Reworking a helical minibinder against Structural protein P5

The target is Structural protein P5, and the binder is a small protein of 79 residues.

Target sequence: MSRGLANNNPGNIRRSKVRYKGEVQPSRDPSFKQFESPAWGYRAVFMLLHTYRVRHGLRTIREMISRWAPPSENHTEAYIRAVAADTGIGPDEALDTLDPATMVPVAAAISRVENGTVANPDEIRRGWELFTT

Starting binder sequence: QEFDLEAIEEYFERYGSSRDRLAFAERLRAAYESGEMDPFEYLRFLSVLRDVTEEYGDEATKSAVRELLETIMEELIQQ

Predicted structure:
């Protein structure tokens, strides 16, 4: 089991002052947030990507992944290509962060890159329900 | 009240002042907090407000709306 999945944090969202709904405090991981369930972890992914859209005007896989996994810490271009390949969405195409047909595949791709395994679609869908309610 | 997305977008594209946009955002927030507004519609209206303000607002309006949206999104993260 990957570190991210052990934390119920499929997006590997780092510890921060911002407390997410469903977050376990304190996290058992020194660097990454911990969530009560994978569904809460996916809700956090959807919420953060929508926050990028609303607060920062980020619209594309390239823009969002560049903020998610910046080059100083990651192989960002490879990550962008993997998400684009998994989803079939061009890296510079505008995303609708409120379209589940778009964002569920994007979250699945992020989880696969972060954790090295195929994401559980039921957990992602539960996360989407938490995000929209 | 009625939250017709297309009518609201059209209004803010042509006529909305900085004060109108902030007042609208506060009305949305109040409707959401009272349970009168669907959470998904709320998320959509916030993105529309951002987009039309960035395209048609002056710099002072853009700054004020960005600041308010930062506050609102941080609250939503925790809800």
């Amino acid at each position: 089991m990957s570190r991210g999945l052990a934390n119920n944090n499929p997006g590997n969202i780092r510890r921060s002052k911002v407390r997410y709904k469903g977050e376990v405090q304190p996290s058992r991981d020194p660097s990454f947030k911990q969530f009560e369930s994978p569904a809460w972890g996916y809700r956090a992914v959807f919420m953060l990507l929508h926050t990028y859209r609303v607060r920062h005007g980020l619209r594309t896989i390239r823009e969002m992944i560049s903020r998610w996994a910046p080059p100083s810490e990651n192989h960002t271009e490879a990550y962008i290509r993997a998400v684009a390949a998994d989803t079939g969405i061009g890296p510079d195409e505008a995303l609708d962060t409120l379209d589940p047909a778009t964002m569920v595949p994007v979250a699945a791709a992020i989880s696969r890159v972060e954790n090295g395994t195929v994401a559980n679609p039921d957990e992602i869908r539960r996360g989407w329900e938490l995000f929209t309610t | 009240q009625e939250f017709d997305l297309e009518a609201i977008e059209e209004y803010f594209e042509r006529y909305g002042s900085s004060r109108d946009r902030l007042a609208f955002a506060e009305r949305l927030r109040a409707a959401y907090e009272s349970g009168e507004m669907d959470p998904f519609e709320y998320l959509r209206f916030l993105s529309v407000l951002r987009d039309v303000t960035e395209e048609y607002g002056d710099e002072a309006t853009k700054s004020a709306v960005r600041e308010l949206l930062e506050t609102i999104m941080e609250e939503l993260i925790q809800q």

Every structure and every outcome below is computed, not measured: each effect comes from comparing how favorably a model rates the predicted interfaces.

1. The first round combines p.Ser47Asn + p.Arg50Met + p.Leu69Phe in the binder. Ser47, on the third helix, only grazes target His50 and Val54. Arg50, on the same helix, hydrogen-bonds to the backbone of target Val54 and lies against Val54, His56 and Gly57, despite the like charge of Arg53 nearby. Leu69, on the fourth helix, rests on Val54. Set against the starting design, the triple mutant is predicted to be far worse, so the start remains the current lead. The model no longer places the binder with confidence. Methionine lacks arginine's charge and hydrogen-bonding ability, which may contribute, but the three changes cannot be separated.

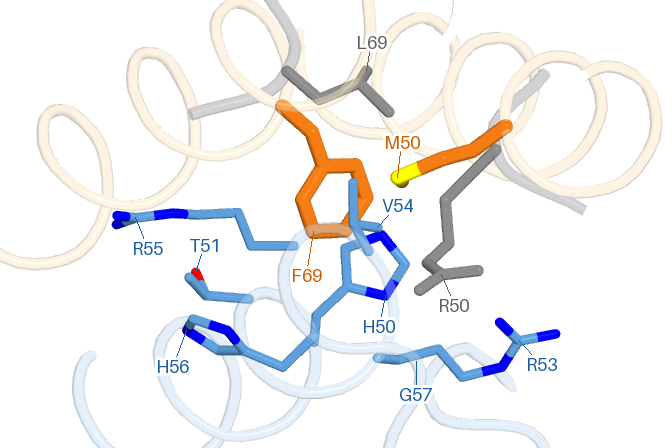
Binder mutations p.Arg50Met and p.Leu69Phe laid onto the earlier pose, with old side chains gray, new ones orange and target residues His50, Thr51, Arg53, Val54, Arg55, His56 and Gly57 blue. These views use one predicted model apiece and draw its polar contacts as dashes; only those that persist from model to model count as bonds in the text.

2. The next round makes one mutation, p.Leu69Met, at the fourth-helix residue that rests on target Val54. It is worth a look, because it is predicted to impair binding to the target severely. The current lead is unchanged. No reliable placement emerges for the variant, so there are no new contacts to read. Both side chains are hydrophobic and similar in size, and the contacts do not explain so large a loss.

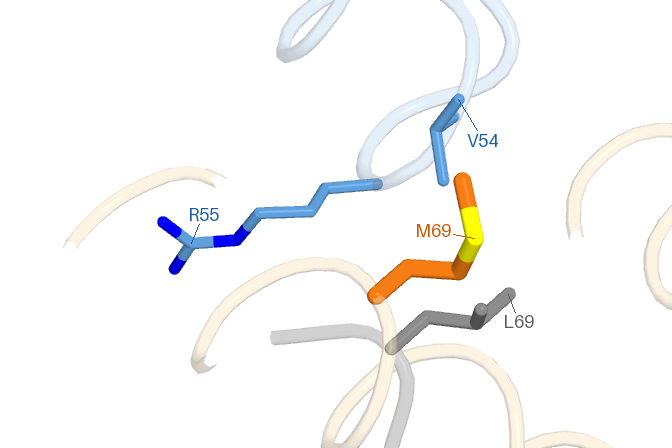
Binder mutation p.Leu69Met laid onto the earlier pose, with target residues Val54 and Arg55.

3. This round joins p.Arg44Ser + p.Ser47Asp + p.Ile77Thr. On the third helix, binder Arg44 forms a salt bridge with target Asp96 and lies against Leu98, while Ser47 makes only slight contact with His50 and Val54. On the fourth, Ile77 sits against Val18, Tyr20 and Met47, and its backbone hydrogen-bonds to Lys21 and Arg43. The combination may render the binder, relative to the current lead, far less potent at binding the target, by prediction. The lead stands, and the variant's pose is too uncertain to interpret. Serine cannot replace arginine's charge opposite Asp96, a plausible part of the loss, though not an isolated one.

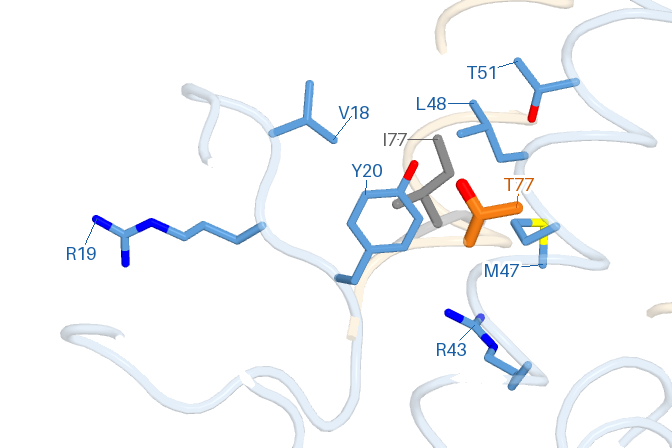
Binder mutation p.Ile77Thr laid onto the earlier pose, with target residues Val18, Arg19, Tyr20, Arg43, Met47, Leu48 and Thr51.

4. Here the binder takes p.Phe40Tyr + p.Arg50Leu + p.Leu76Gln. Phe40, on the third helix, covers target Leu98, Trp128 and Thr132. Arg50 has the Val54 hydrogen bond and neighboring contacts described above. Leu76, on the fourth helix, meets Met47 and hydrogen-bonds to Arg43 through its backbone. In this binder, the trio is predicted to reduce binding drastically, and the lead is kept. The model cannot settle the complex. Glutamine is a more polar partner for Met47 than leucine, which may hurt, but no single change can be blamed.

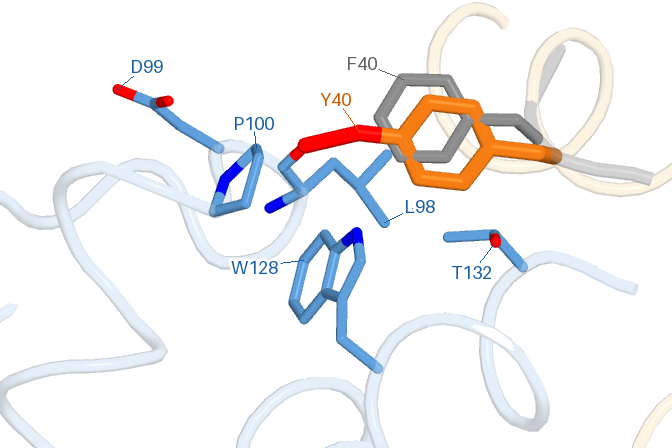
Binder mutation p.Phe40Tyr, with target residues Leu98, Asp99, Pro100, Trp128 and Thr132.

5. A single mutation follows, p.Gln78Ile, near the end of the binder's fourth helix, where Gln78 lies along target Arg19. By the model's reckoning, the p.Gln78Ile variant is a weaker binder than the current lead, which is retained. The isoleucine makes only faint contact with Val18, Arg19, Tyr20 and Lys21, and binder Met73 loses its contact with His50. A likely reason is that a purely hydrophobic side chain suits the neighborhood of charged Arg19 and Lys21 less well than polar glutamine.

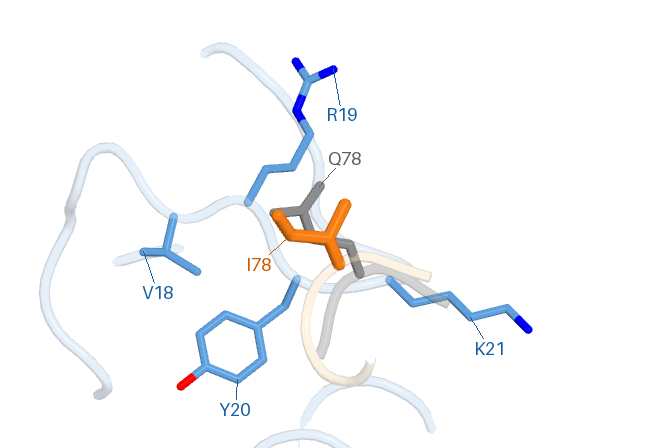
Binder mutation p.Gln78Ile, with target residues Val18, Arg19, Tyr20 and Lys21.

6. This round brings p.Glu70Tyr + p.Glu74Phe + p.Gln79Asp. Binder Glu70, on the fourth helix, forms a salt bridge with target Arg55. Glu74, one turn along, brushes Val18, and Gln79, in the tail, lightly meets Lys21 and Arg43. Against the current lead, the predicted result is far worse, and nothing is carried forward. The interface cannot be modelled with confidence. Tyrosine cannot keep the salt bridge to Arg55, a probable contributor within an unresolved group.

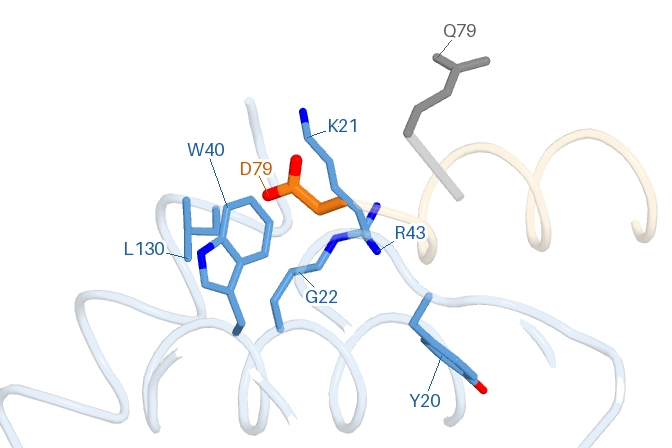
Binder mutation p.Gln79Asp laid onto the earlier pose, with target residues Tyr20, Lys21, Gly22, Trp40, Arg43 and Leu130.

7. Three binder positions from an earlier round return as p.Phe40His + p.Arg50Lys + p.Leu76Lys. The old residues are unchanged: Phe40 on Leu98, Trp128 and Thr132; Arg50 bonded to the Val54 backbone; Leu76 against Met47. The set is worth a look, because it is predicted to impair binding to the target badly. The lead survives, with no dependable pose for the variant. Lys76 would put a positive charge beside hydrophobic Met47 and near Arg43, which probably does not help, although its separate effect is unknown.

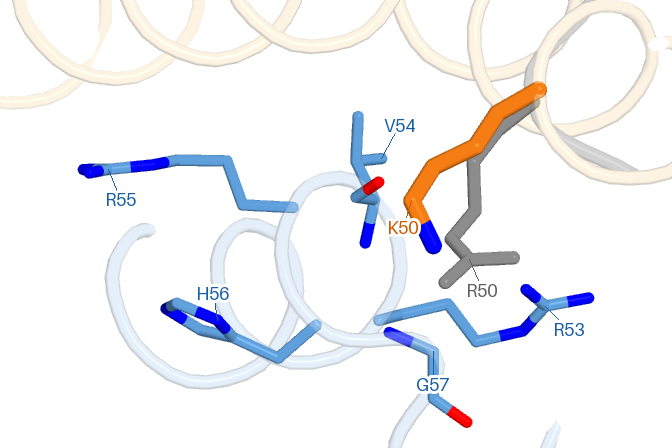
Binder mutation p.Arg50Lys laid onto the earlier pose, with target residues Arg53, Val54, Arg55, His56 and Gly57.

8. Now p.Ile77Ala is tried alone. Binder Ile77 touches target Val18, Tyr20 and Met47, with backbone hydrogen bonds to Lys21 and Arg43. The mutation may render the binder, relative to the current lead, more potent at binding the target, by prediction. It is carried forward as the new lead. Ala77 keeps both backbone bonds and the Tyr20 contact but gives up Val18 and Met47. Elsewhere, the backbone of binder Arg66 gains a hydrogen bond to Arg55, while Met73 loses contact with Arg55. The smaller side chain may simply fit more easily, but the contacts do not settle why it gains.

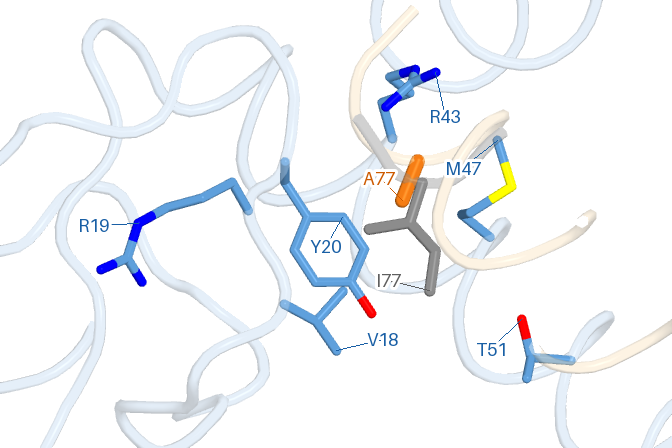
Binder mutation p.Ile77Ala, with target residues Val18, Arg19, Tyr20, Arg43, Met47 and Thr51.

9. On the Ala77 background comes p.Arg50Tyr + p.Met73Leu + p.Gln79Leu. Binder Arg50 now hydrogen-bonds to the backbones of target Val54 and Arg55. Met73, on the fourth helix, covers His50, Thr51 and Val54, and Gln79 lightly meets Lys21 and Arg43. In this binder, the combination is predicted to reduce binding heavily, leaving the lead in place. The variant has no trustworthy pose. Leucine at 79 would sit near two positive charges without offering polarity, a possible handicap, but the group hides individual effects.

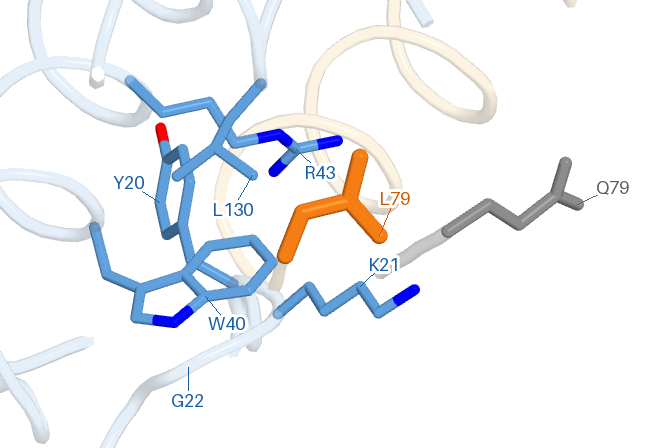
Binder mutation p.Gln79Leu laid onto the earlier pose, with target residues Tyr20, Lys21, Gly22, Trp40, Arg43 and Leu130.

10. Next, p.Arg50Tyr stands alone, replacing the binder arginine that bonds to the Val54 and Arg55 backbones and touches Val54 and Gly57. By the model's reckoning, the p.Arg50Tyr variant is a far weaker binder than the current lead, which continues. Again the predicted placement breaks down. The likely reason is that tyrosine's aromatic ring is a poor substitute for a long, charged side chain here.

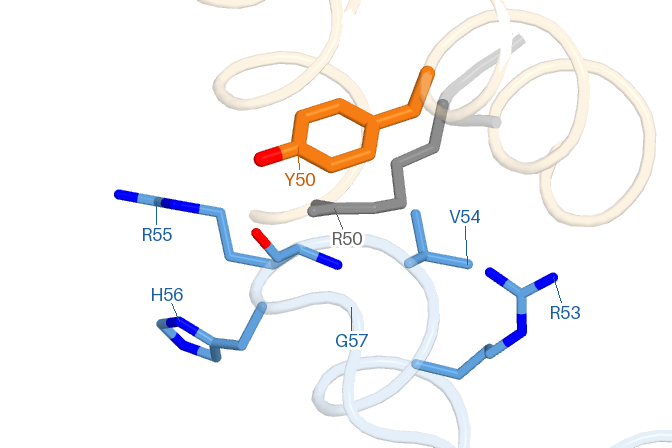
Binder mutation p.Arg50Tyr laid onto the earlier pose, with target residues Arg53, Val54, Arg55, His56 and Gly57.

11. Attention moves to p.Leu43Thr on the binder's third helix. Leu43 nestles against target His50, Leu98 and Phe131, and its backbone hydrogen-bonds to His50. Compared with the current lead, the mutant is predicted to be far worse, so leucine stays. The model finds no convincing arrangement for it. Threonine is smaller and more polar, and probably fills this largely hydrophobic site poorly.

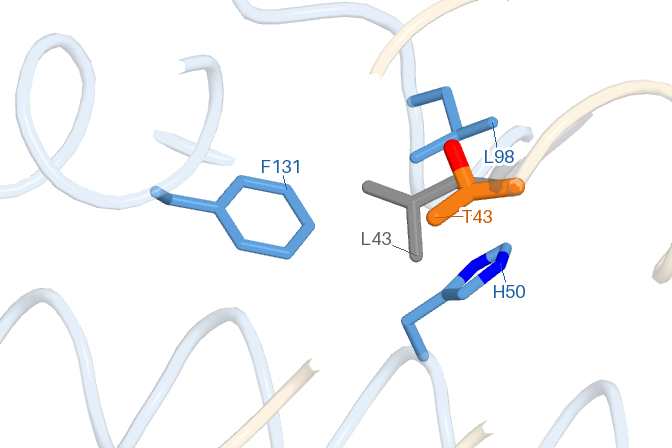
Binder mutation p.Leu43Thr laid onto the earlier pose, with target residues His50, Leu98 and Phe131.

12. This round combines p.Asp51Lys + p.Glu74Asp + p.Ala77Val. Binder Asp51, on the third helix, forms a salt bridge with target Arg53. Glu74 lies against Val18, and Ala77 touches Tyr20 while keeping its backbone bonds to Lys21 and Arg43. The set is worth a look, because it is predicted to impair binding to the target profoundly. The lead is untouched, and the new interface is unresolved. Lys51 would set positive charge against Arg53 in place of a salt bridge, a likely but unisolated cause.

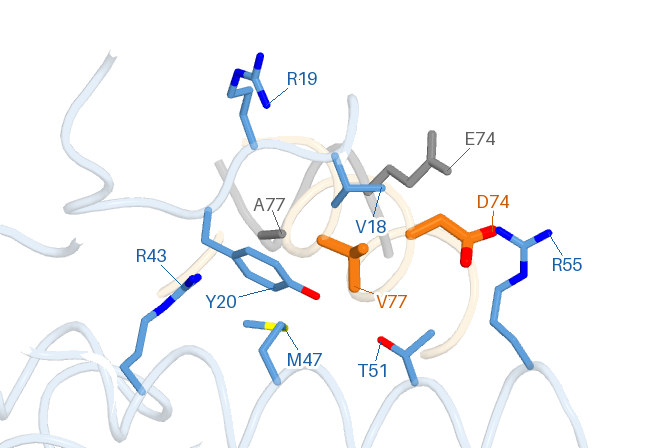
Binder mutations p.Ala77Val and p.Glu74Asp, with target residues Val18, Arg19, Tyr20, Arg43, Met47, Thr51 and Arg55.

13. A conservative swap, p.Arg44Lys, tests the binder residue that pairs with target Asp96 and rests on Leu98. The mutation may render the binder, relative to the current lead, about equally potent at binding the target, by prediction. It is not carried forward. Lys44 keeps the Leu98 contact, but the salt bridge no longer appears, and binder Leu46 and Leu69 lose contact with Val54. Retained positive charge near Asp96 may explain why so little changes overall.

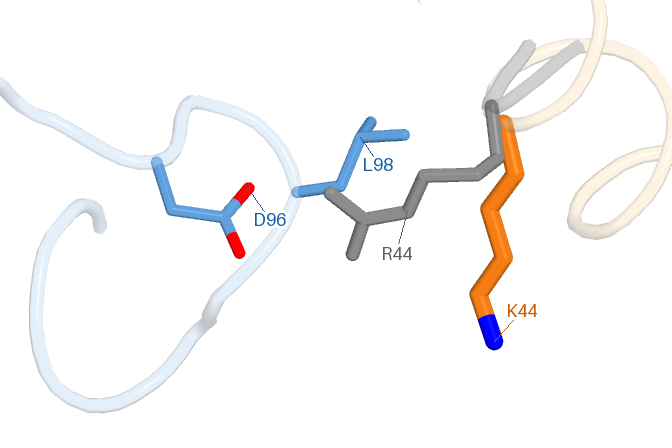
Binder mutation p.Arg44Lys, with target residues Asp96 and Leu98.

14. The binder next receives p.Arg50Gly + p.Arg66Glu + p.Met73Leu. Arg50 bonds to the Val54 and Arg55 backbones, Arg66 reaches Arg55 through its own backbone, and Met73 covers His50, Thr51 and Val54. In this binder, the trio is predicted to reduce binding greatly, and the lead holds. This time the contacts are readable. Gly50 merely grazes Val54, Glu66 makes slight contact with Arg55, and Leu73 touches Thr51, Val54 and Arg55 but not His50. Binder Leu46 also leaves Val54. Glycine has no side chain to replace arginine's hydrogen bonds, which probably matters, though the shares remain unknown.

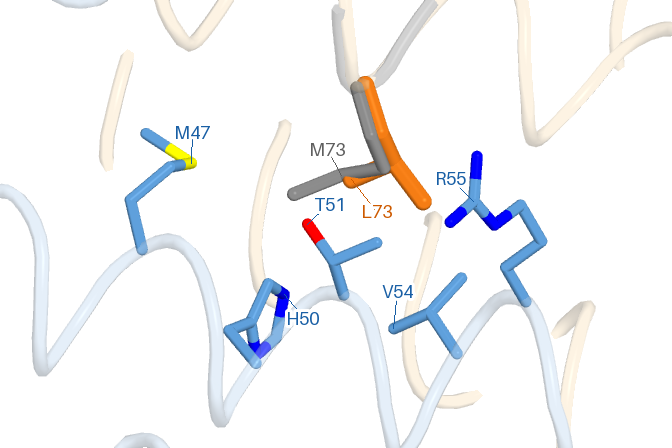
Binder mutation p.Met73Leu, with target residues Met47, His50, Thr51, Val54 and Arg55.

15. Three third-helix mutations come together: p.Pro39Asn + p.Phe40Leu + p.Ser47Val. Binder Pro39 lightly touches target Thr132 and Thr133, Phe40 covers Leu98, Trp128 and Thr132, and Ser47 skims His50, Arg53 and Val54. By the model's reckoning, the triple variant is a stronger binder than the current lead, and all three changes are carried forward. Asn39 now hydrogen-bonds to the Phe131 backbone and sits against Thr132 and Thr133. Leu40 keeps only Leu98, while Val47 rests on Arg53. The new polar contact at 39 may help, but the gain belongs to the group.

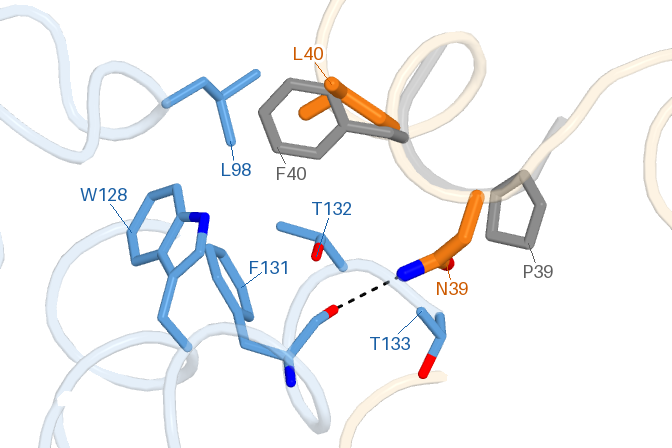
Binder mutations p.Phe40Leu and p.Pro39Asn, with target residues Leu98, Trp128, Phe131, Thr132 and Thr133.

16. On that lead, the round tries p.Leu5Val + p.Met37Ser + p.Met73Ile. Binder Leu5, on the first helix, and Met37, in a loop, have no steady target contacts; Met73 covers His50, Thr51 and Val54. Beside the current lead, this version is predicted to be far worse and is dropped. Its pose is not dependable. Isoleucine is also hydrophobic, so side-chain character at 73 gives no clear explanation, and the other two sites may matter indirectly.

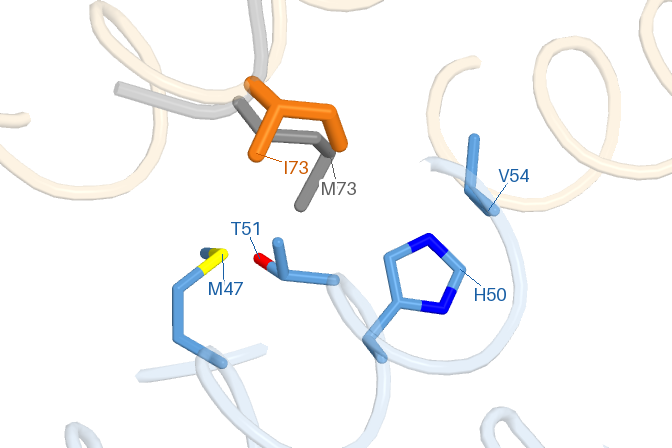
Binder mutation p.Met73Ile, with target residues Met47, His50, Thr51 and Val54.

17. Then comes p.Arg50His + p.Asp51Asn + p.Ala77Ile. Binder Arg50 bonds to the Val54 and Arg55 backbones, Asp51 forms salt bridges with target Arg53 and Arg59, and Ala77 touches Tyr20. The combination is worth a look, because it is predicted to impair binding to the target markedly, and the lead remains. His50 keeps the Val54 bond but loses Arg55's; Asn51 keeps only a hydrogen bond to Arg53. Ile77 regains Val18 and Met47, Met73 gains Arg55, and Glu74 loses Val18. Loss of Asp51's negative charge is a likely contributor, but the three effects are not separated.

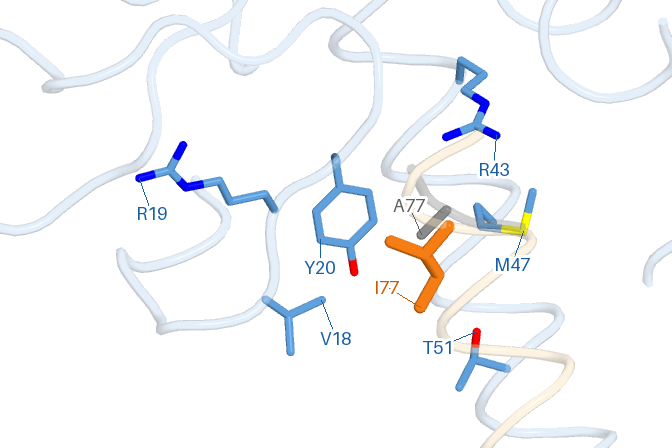
Binder mutation p.Ala77Ile, with target residues Val18, Arg19, Tyr20, Arg43, Met47 and Thr51.

The best design overall carries p.Pro39Asn + p.Phe40Leu + p.Ser47Val + p.Ile77Ala and is predicted to be far better than the start.

Final binder sequence: QEFDLEAIEEYFERYGSSRDRLAFAERLRAAYESGEMDNLEYLRFLVVLRDVTEEYGDEATKSAVRELLETIMEELAQQ

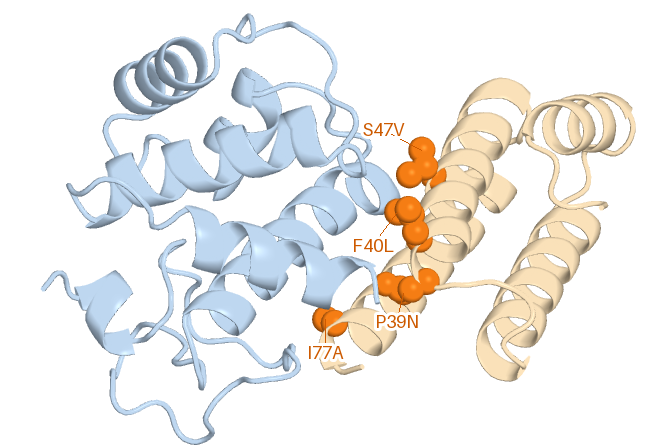
The whole final complex, with the target pale blue, the binder pale orange and side chains that differ from the start shown as orange spheres.

What the predictions favor is a binder whose third and fourth helices match both the greasy and the charged parts of this target. On the third helix, Leu43 is the clearest hydrophobic requirement, facing target His50, Leu98 and Phe131; threonine fails there on its own. Arg50 is the clearest polar one, reaching the Val54 and Arg55 backbones; tyrosine fails alone, and every other replacement fails in company. At 44, positive charge near Asp96 looks useful, with lysine about as good as arginine. Negative charge at 51 suits Arg53 and Arg59, though its replacements were never tested alone.

On the fourth helix, Leu69 tolerates not even methionine when tested alone, for reasons the contacts leave open. Gln78 is favored over isoleucine beside Arg19. Small Ala77 is favored over isoleucine, by direct test; valine and threonine appear only in failed groups. Glu70 pairs with Arg55, while Met73 and Leu76 supply hydrophobic contact, but the evidence for keeping these three comes only from combinations. Asn39, Leu40 and Val47 are favored as a set, not individually proven. The main things to avoid are losing the arginine at 50, putting a smaller polar residue at 43, and, more tentatively, placing positive charge at 51 against the target's arginines.